The target is a GRAM domain-containing protein from Macrococcus. The site spans strands bearing A9 to N11, I13, E17 to V19, R57, V80 and V81, and loops bearing F16, T59, L60, L62, V63, N65 and Y82.

Target sequence: MDYTGQSIAANYIQGFEGVGGKLHFSEDGMEFRPHSINIQKPTPFIPYKEIKTISKRNTLGLVPNGILVTTINNDEHKFVVYKRQNIIAFLQQKQH

The binder is an antibody Fv, numbered sequentially along each chain.

Starting sequences: VH: QVQLVQSGAELKKPGSSVKVSCKASGYTSTDFAFNWVKQAPGQGLEWIGRIDTEKGEAHYNQDFKDKATLTVDKSTNTAYMELSSLRSEDTAVYYCARQEGLFLLDWGQGTLVTVSS VL: DIQMTQSPSTLSASVGDRVTITCKASENIFFFLSWYQQKPGKAPKLLIYGASILQTGVPSRFSGSGSGTDFTLTISSLQPDDFATYYCGQTAGTPYTFGQGTKVEVK

Computed backbone of the complex, before any changes:
């Protein structure tokens, strides 16, 4: 499924906190937009060309449907989304 | 096998303070948080706060920010909760719980704090 | 704050019964819902985390379902060891909050 131009519900995981919001997919990358404006929390934008790895994250203490996106700079971005496999497949296609 | 062992029961007078300990053993990593939960007699569970073991950063339920102080000694994997200015409504069992990711996985046996004149 | 509403508050059941307990969150908590069992004088014991993931050592007669705001704990065939109070708890946002509890008692 092509998610370009769409936004999906997502939770962005930072340490022991989850931040609710939406993950928006543009032509060039994906952006997490929190529901509440939290000036102290970054709104990460991840260009597809900077994605190094995309993996499932089912380790003890994480919910189902976790994904880990690692960038070429070794930054890690952890998301919880519905329909995880569809999102992983879309991002894998965009890495090229 | 993960274990959380708390300090023993306390009998305190109003206006005093108490410090409860929670020692974690059986872990291979310090990447977890201690949480504290209050259960007053015959009541449900109320979250007090969390402390990150590695960073020592505490986050509090607003209802407890002037009551509880959380600290951690990561060299011994021991968390502490100090309750100040004790009143009769502070009488409860206090639990510590280990958080990994976003879930409370292991719970200590609880510490009864009784506040009476 | 996220309010967690459990129902029923008390449930009378017999050994062998199918028991269903529900928990409703006041806002979307995705899968950040856990179920705990507590017996008198004892600490809460984690049964299920992530709405549906069974903790190691918990009998398979326990199951959890749901996501978002509506969650269910099911005991497929109640055993004598299962008479206890059950709590749901959310860790999607601080303060972490719990349902009021469901006491499952012998009929």
């Amino acid at each position: 499924m092509d998610y370009t131009g769409q936004s999906i519900a997502a939770n962005y995981i930072q340490g022991f906190e989850g931040v609710g919001g939406k993950l928006h997919f543009s032509e060039d990358g994906m952006e997490f937009r929190p529901h509440s404006i939290n000036i102290q929390k970054p709104t990460p934008f991840i260009p597809y060309k900077e994605i190094k790895t995309i993996s499932k994250r089912n380790t003890l203490g994480l919910v189902p449907n976790g994904i880990l996106v690692t960038t070429i700079n070794n930054d890690e971005h952890k998301f919880v989304v519905y329909k995880r496999q569809n999102i992983i497949a879309f991002l894998q296609q965009k890495q090229h | 096998q993960v274990q959380l062992v708390q300090s023993g029961a306390e009998l305190k007078k109003p206006g005093s303070s108490v410090k409860v300990s929670c020692k974690a053993s059986g872990y291979t990593s310090t990447d977890f948080a201690f949480n504290w939960v209050k259960q007053a007699p015959g009541q449900g569970l109320e979250w007090i706060g969390r402390i990150d073991t590695e960073k020592g950063e505490a986050h509090y339920n607003q209802d407890f920010k002037d009551k509880a102080t959380l600290t951690v000694d990561k060299s011994t994997n021991t968390a502490y909760m100090e309750l100040s200015s004790l009143r009769s409504e502070d009488t409860a069992v206090y639990y510590c719980a280990r958080q990994e990711g976003l879930f409370l996985l292991d719970w200590g046996q609880g510490t009864l704090v009784t506040v009476s004149s | 704050d996220i309010q967690m509403t459990q129902s029923p508050s008390t449930l009378s059941a017999s050994v062998g019964d199918r028991v269903t307990i529900t928990c409703k969150a006041s806002e979307n908590i995705f899968f950040f819902l856990s179920w705990y069992q507590q017996k008198p004088g004892k600490a809460p014991k984690l049964l299920i985390y992530g709405a549906s993931i069974l903790q190691t050592g918990v009998p398979s007669r326990f199951s959890g379902s749901g996501s978002g705001t509506d969650f269910t704990l099911t005991i497929s065939s109640l055993q004598p060891d299962d008479f206890a109070t059950y709590y749901c708890g959310q860790t999607a946002g601080t303060p972490y909050t719990f349902g009021q509890g469901t006491k499952v008692e012998v009929k």

No binder here has been made or assayed; all structures and binding effects are computed. Each design is built on and compared with the reference, the best design so far, initially the starting Fv.

## Design 1

Light-chain F31N replaces a CDR-L1 ring that lies against target N65 and Y82. The predicted interface becomes neither stronger nor weaker, and the reference stands. The asparagine only grazes target P64 and N65, but light-chain N28 now meets Y82, perhaps offsetting the loss.

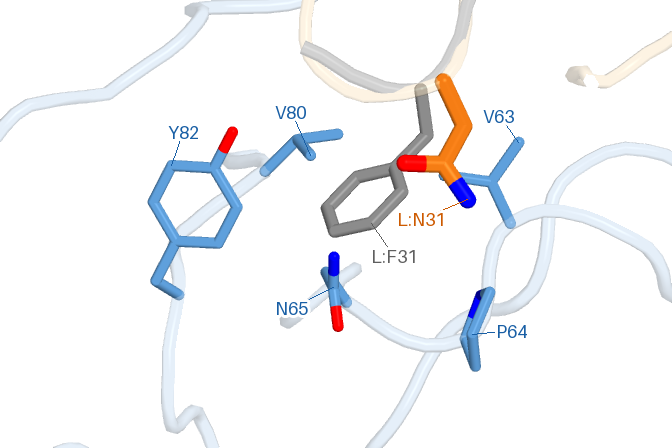
Light-chain F31N with target V63, P64, N65, V80 and Y82; close-ups show the old side chain gray, the new one orange and target residues blue. The close-ups each come from a single predicted structure, whose polar contacts are dashed; the text goes by what most predictions agree on, which may be fewer bonds.

## Design 2

Heavy-chain G101D changes a CDR-H3 glycine that skims target G15, F16 and G61, and light-chain T94N changes a CDR-L3 threonine with no stable contact. This variant is a stronger predicted binder and becomes the reference. D101 forms a salt bridge with target R57, packs against T59 and L60, and hydrogen-bonds to the L60 backbone. N94 hydrogen-bonds to target E17, which loses its salt bridge with heavy-chain R50. Either edit could help by supplying a polar partner.

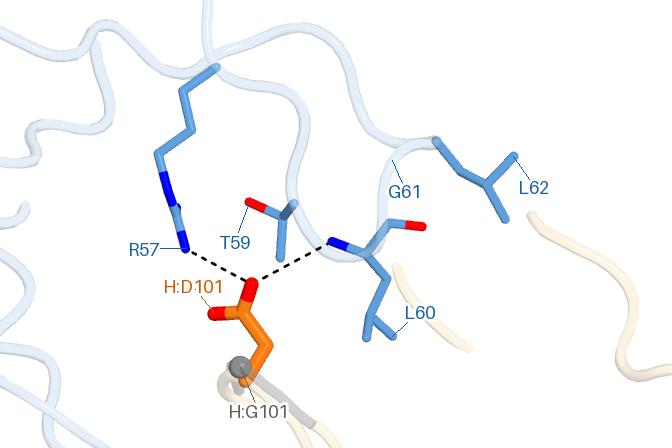
Heavy-chain G101D with target R57, T59, L60, G61 and L62.

## Design 3

Heavy-chain D31N alters a CDR-H1 aspartate that only brushes target F16. Modelled binding appears enhanced, and the edit is kept. N31 touches F16 just as lightly, so contacts do not explain the gain, though removing a negative charge may contribute.

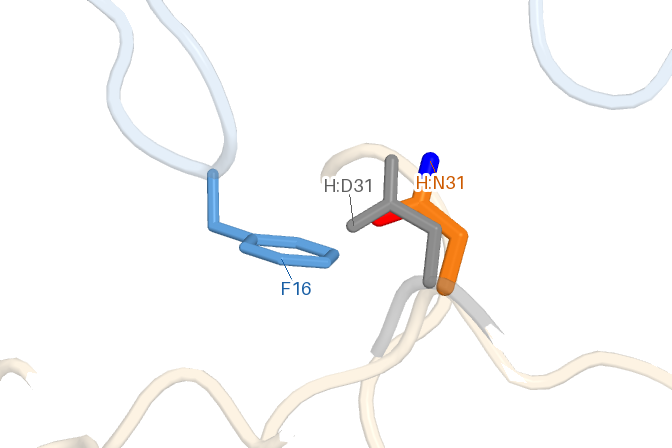
Heavy-chain D31N with target F16.

## Design 4

Heavy-chain L102R replaces a CDR-H3 leucine resting on target I13, F16 and E17. The predicted effect on binding is about neutral, so leucine stays. The arginine hydrogen-bonds to the F16 backbone and lies against E17 and T59. This polar gain may balance the lost nonpolar packing on I13 and F16.

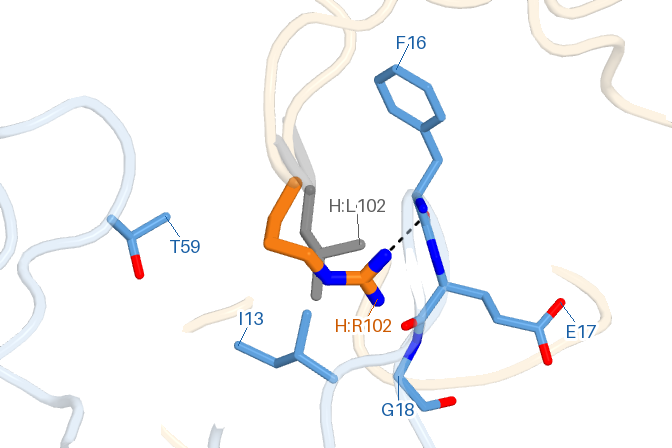
Heavy-chain L102R with target I13, F16, E17, G18 and T59.

## Design 5

Heavy-chain A33S and D52N change CDR-H1 and CDR-H2 residues that both contact target F16. The computed change in binding is a large decrease, and both edits are dropped. The complex cannot be modelled reliably, leaving no contacts to interpret. The pocket around F16 may be disturbed, but neither edit can be singled out.

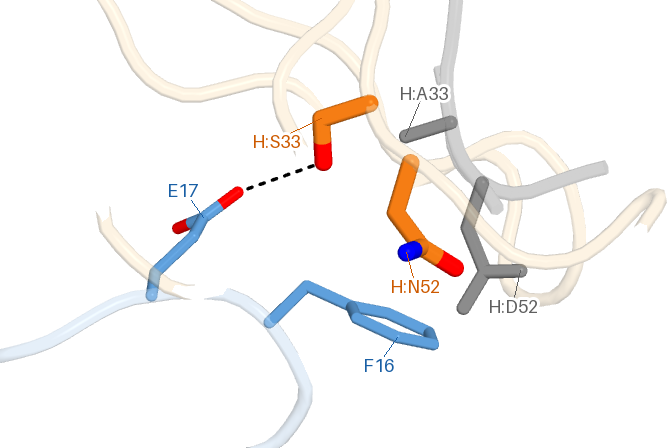
Heavy-chain A33S and D52N with target F16 and E17.

## Design 6

Heavy-chain R50Y replaces a CDR-H2 arginine lying against target F16, while heavy-chain L102M replaces the leucine on I13, F16 and E17. The interface is predicted to strengthen, making this the reference. Y50 packs against F16 and E17 and hydrogen-bonds to E17, and M102 contacts I13 and T59. Tyrosine plausibly suits adjacent aromatic and acidic residues, and methionine offers flexible nonpolar packing, but their contributions are not separated.

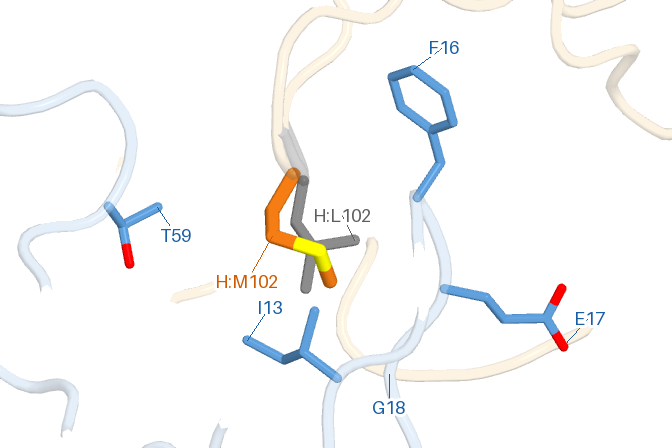
Heavy-chain L102M with target I13, F16, E17, G18 and T59.

## Design 7

Light-chain F31N returns, with the phenylalanine now lying against target T59, V63, N65 and V80. The variant is expected to bind more strongly than the reference and replaces it. N31 hydrogen-bonds to N65, while heavy-chain F103 and light-chain Y49 and I53 close onto V63. These contacts are not gained in design 1, suggesting that the benefit depends on how the intervening edits seat the Fv.

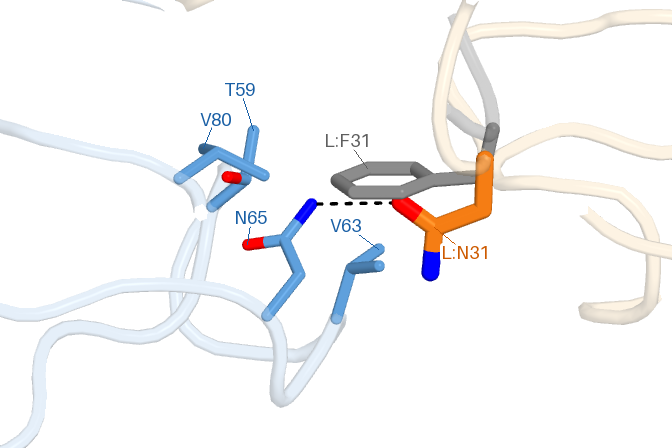
Light-chain F31N with target T59, V63, N65 and V80.

## Design 8

Heavy-chain D101E lengthens the acid that engages target R57, T59 and L60, and light-chain N31Q lengthens the amide bonded to N65. Predicted binding appears diminished, and neither edit is kept. E101 preserves the aspartate's contacts, and Q31 still bonds to N65. However, Q31 now touches V63, which light-chain Y49 and I53 leave. Extra length at either position may loosen the fit.

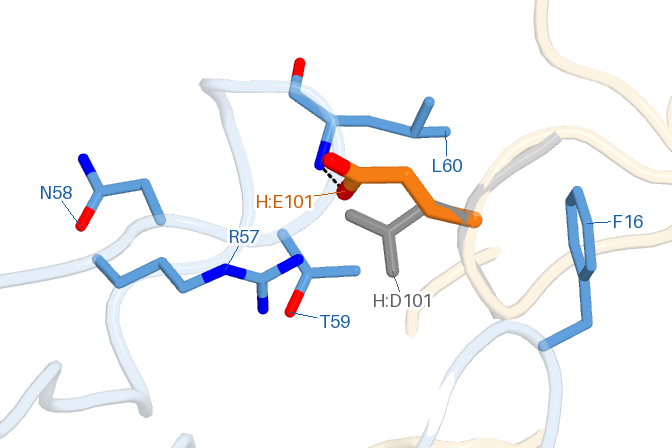
Heavy-chain D101E with target F16, R57, N58, T59 and L60.

## Design 9

Heavy-chain Y50R reverts the tyrosine on target F16 and E17, and light-chain N28S shortens a CDR-L1 residue that packs against and hydrogen-bonds to Y82. Binding is expected to get much weaker, so the reference holds. R50 still contacts F16 and forms a salt bridge with E17, and S28 keeps the bond to Y82. Packing on both E17 and Y82 is reduced, which may matter more than the charge pair, although the edits are not tested apart.

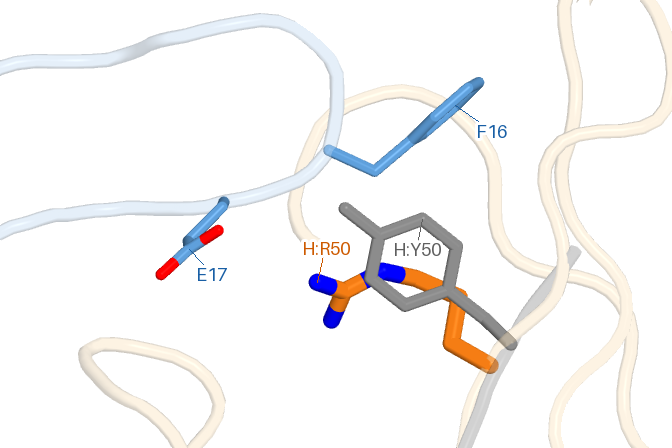
Heavy-chain Y50R with target F16 and E17.

## Design 10

Heavy-chain N31V changes the asparagine that has rested against target F16 since design 6. Computed binding shows essentially no change, and asparagine is retained. Valine also contacts F16, suggesting that the amide is dispensable.

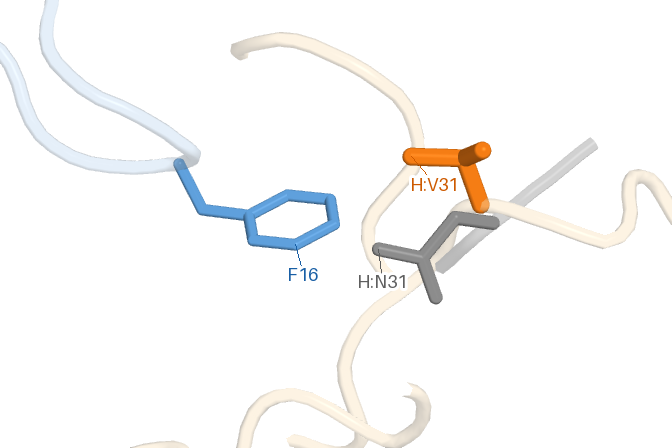
Heavy-chain N31V with target F16.

## Design 11

Light-chain F30I replaces a CDR-L1 ring covering target A9, A10, N11, V80, V81 and Y82. The modelled interface becomes far weaker, and the edit is discarded. Isoleucine no longer reaches A9 or V81, and light-chain N28 loses its packing on Y82. A branched aliphatic group probably cannot cover this patch as a flat ring does.

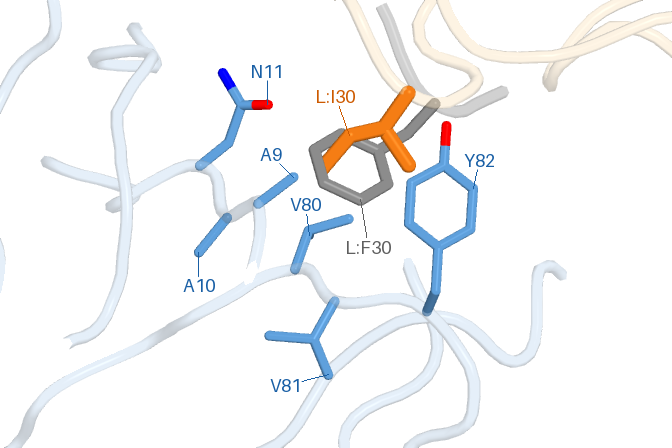
Light-chain F30I with target A9, A10, N11, V80, V81 and Y82.

## Design 12

Heavy-chain D52R reverses the charge of a residue bordering target F16. This variant is a weaker predicted binder than the reference and is set aside. Arginine still contacts F16, so the contacts offer no explanation; its bulk or charge may fit poorly.

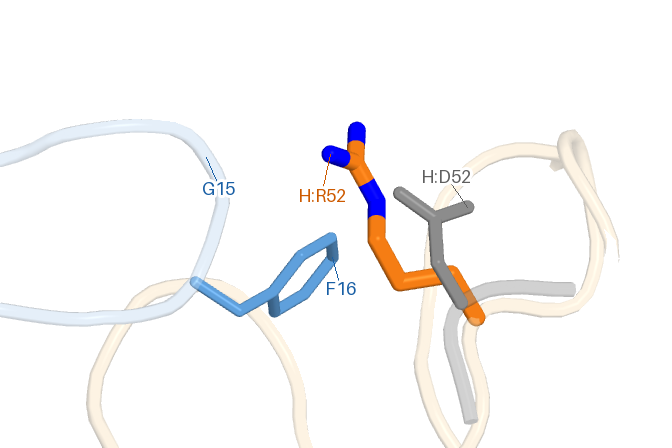
Heavy-chain D52R with target G15 and F16.

## Design 13

Heavy-chain N31S shrinks the asparagine beside target F16. Predicted binding appears unaffected, and the reference is unchanged. Serine makes only glancing contact with F16. Since asparagine, valine and serine perform alike, the gain in design 3 probably reflects removal of the aspartate.

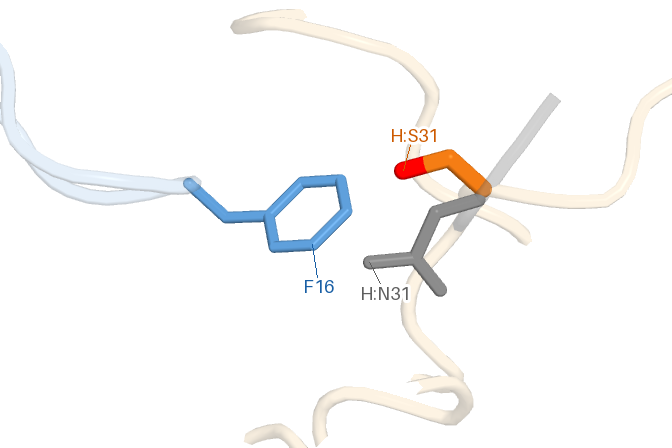
Heavy-chain N31S with target F16.

## Design 14

Light-chain F30T replaces the ring spanning target A9 to N11 and V80 to Y82, and light-chain N94S shortens a residue lying against E17. The predicted effect is that binding gets far weaker, and both edits are rejected. T30 hydrogen-bonds to N11 but packs only against V80, while S94 scarcely reaches E17. Given design 11, losing the ring could suffice, though N94S may contribute.

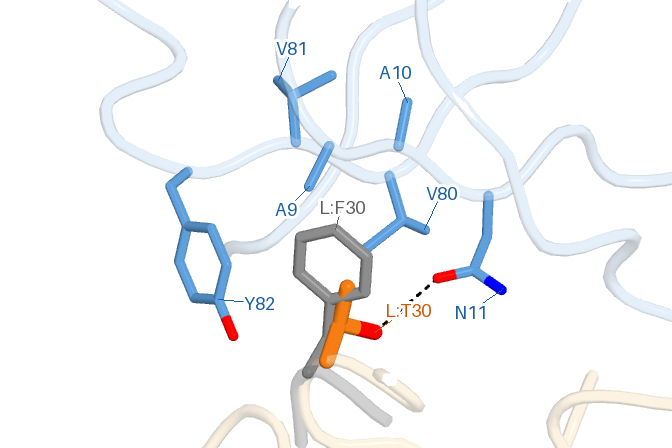
Light-chain F30T with target A9, A10, N11, V80, V81 and Y82.

## Design 15

Light-chain G93R adds a side chain to a CDR-L3 glycine that grazes target G18. The computed change is a decrease in binding, so glycine stays. R93 hydrogen-bonds to N11 and lies along V19 and G20. These added contacts do not account for the decline; the loop may need glycine's backbone freedom.

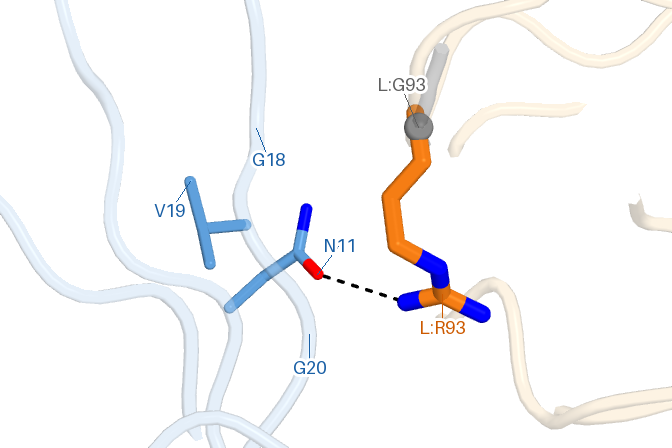
Light-chain G93R with target N11, G18, V19 and G20.

## Final design and target preferences

Design 7 is best overall, carrying heavy-chain D31N, R50Y, G101D and L102M and light-chain F31N and T94N. Its interface is modelled with confidence, and its predicted binding is far stronger than that of the starting Fv.

Final sequences: VH: QVQLVQSGAELKKPGSSVKVSCKASGYTSTNFAFNWVKQAPGQGLEWIGYIDTEKGEAHYNQDFKDKATLTVDKSTNTAYMELSSLRSEDTAVYYCARQEDMFLLDWGQGTLVTVSS VL: DIQMTQSPSTLSASVGDRVTITCKASENIFNFLSWYQQKPGKAPKLLIYGASILQTGVPSRFSGSGSGTDFTLTISSLQPDDFATYYCGQTAGNPYTFGQGTKVEVK

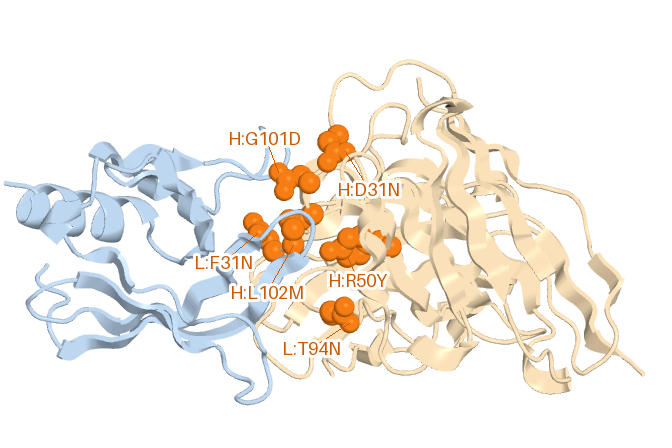
The final complex, with the target pale blue, the binder pale orange and side chains that differ from the start as orange spheres.

The predictions favor enclosing target F16 with heavy-chain A33, Y50, D52 and Q99, with Y50 also hydrogen-bonding to E17 and light-chain N94 alongside that glutamate. They favor a short acid at heavy-chain 101 for target R57 and the L60 backbone, with methionine at 102 against I13 and T59. Support for residues 50, 94, 101 and 102 comes from paired edits.

Single edits support an aromatic ring at light-chain 30 over target A9 to N11 and V80 to Y82. They also support asparagine at light-chain 31, once the other edits are present, bonding to N65 while nonpolar neighbors cover V63. Heavy-chain 31 accepts various small, uncharged residues.

The predictions disfavor smaller, nonaromatic residues at light-chain 30, aspartate at heavy-chain 31, and arginine at heavy-chain 52 or light-chain 93. They also disfavor, as pairs, heavy-chain A33S with D52N, heavy-chain D101E with light-chain N31Q, and heavy-chain Y50R with light-chain N28S.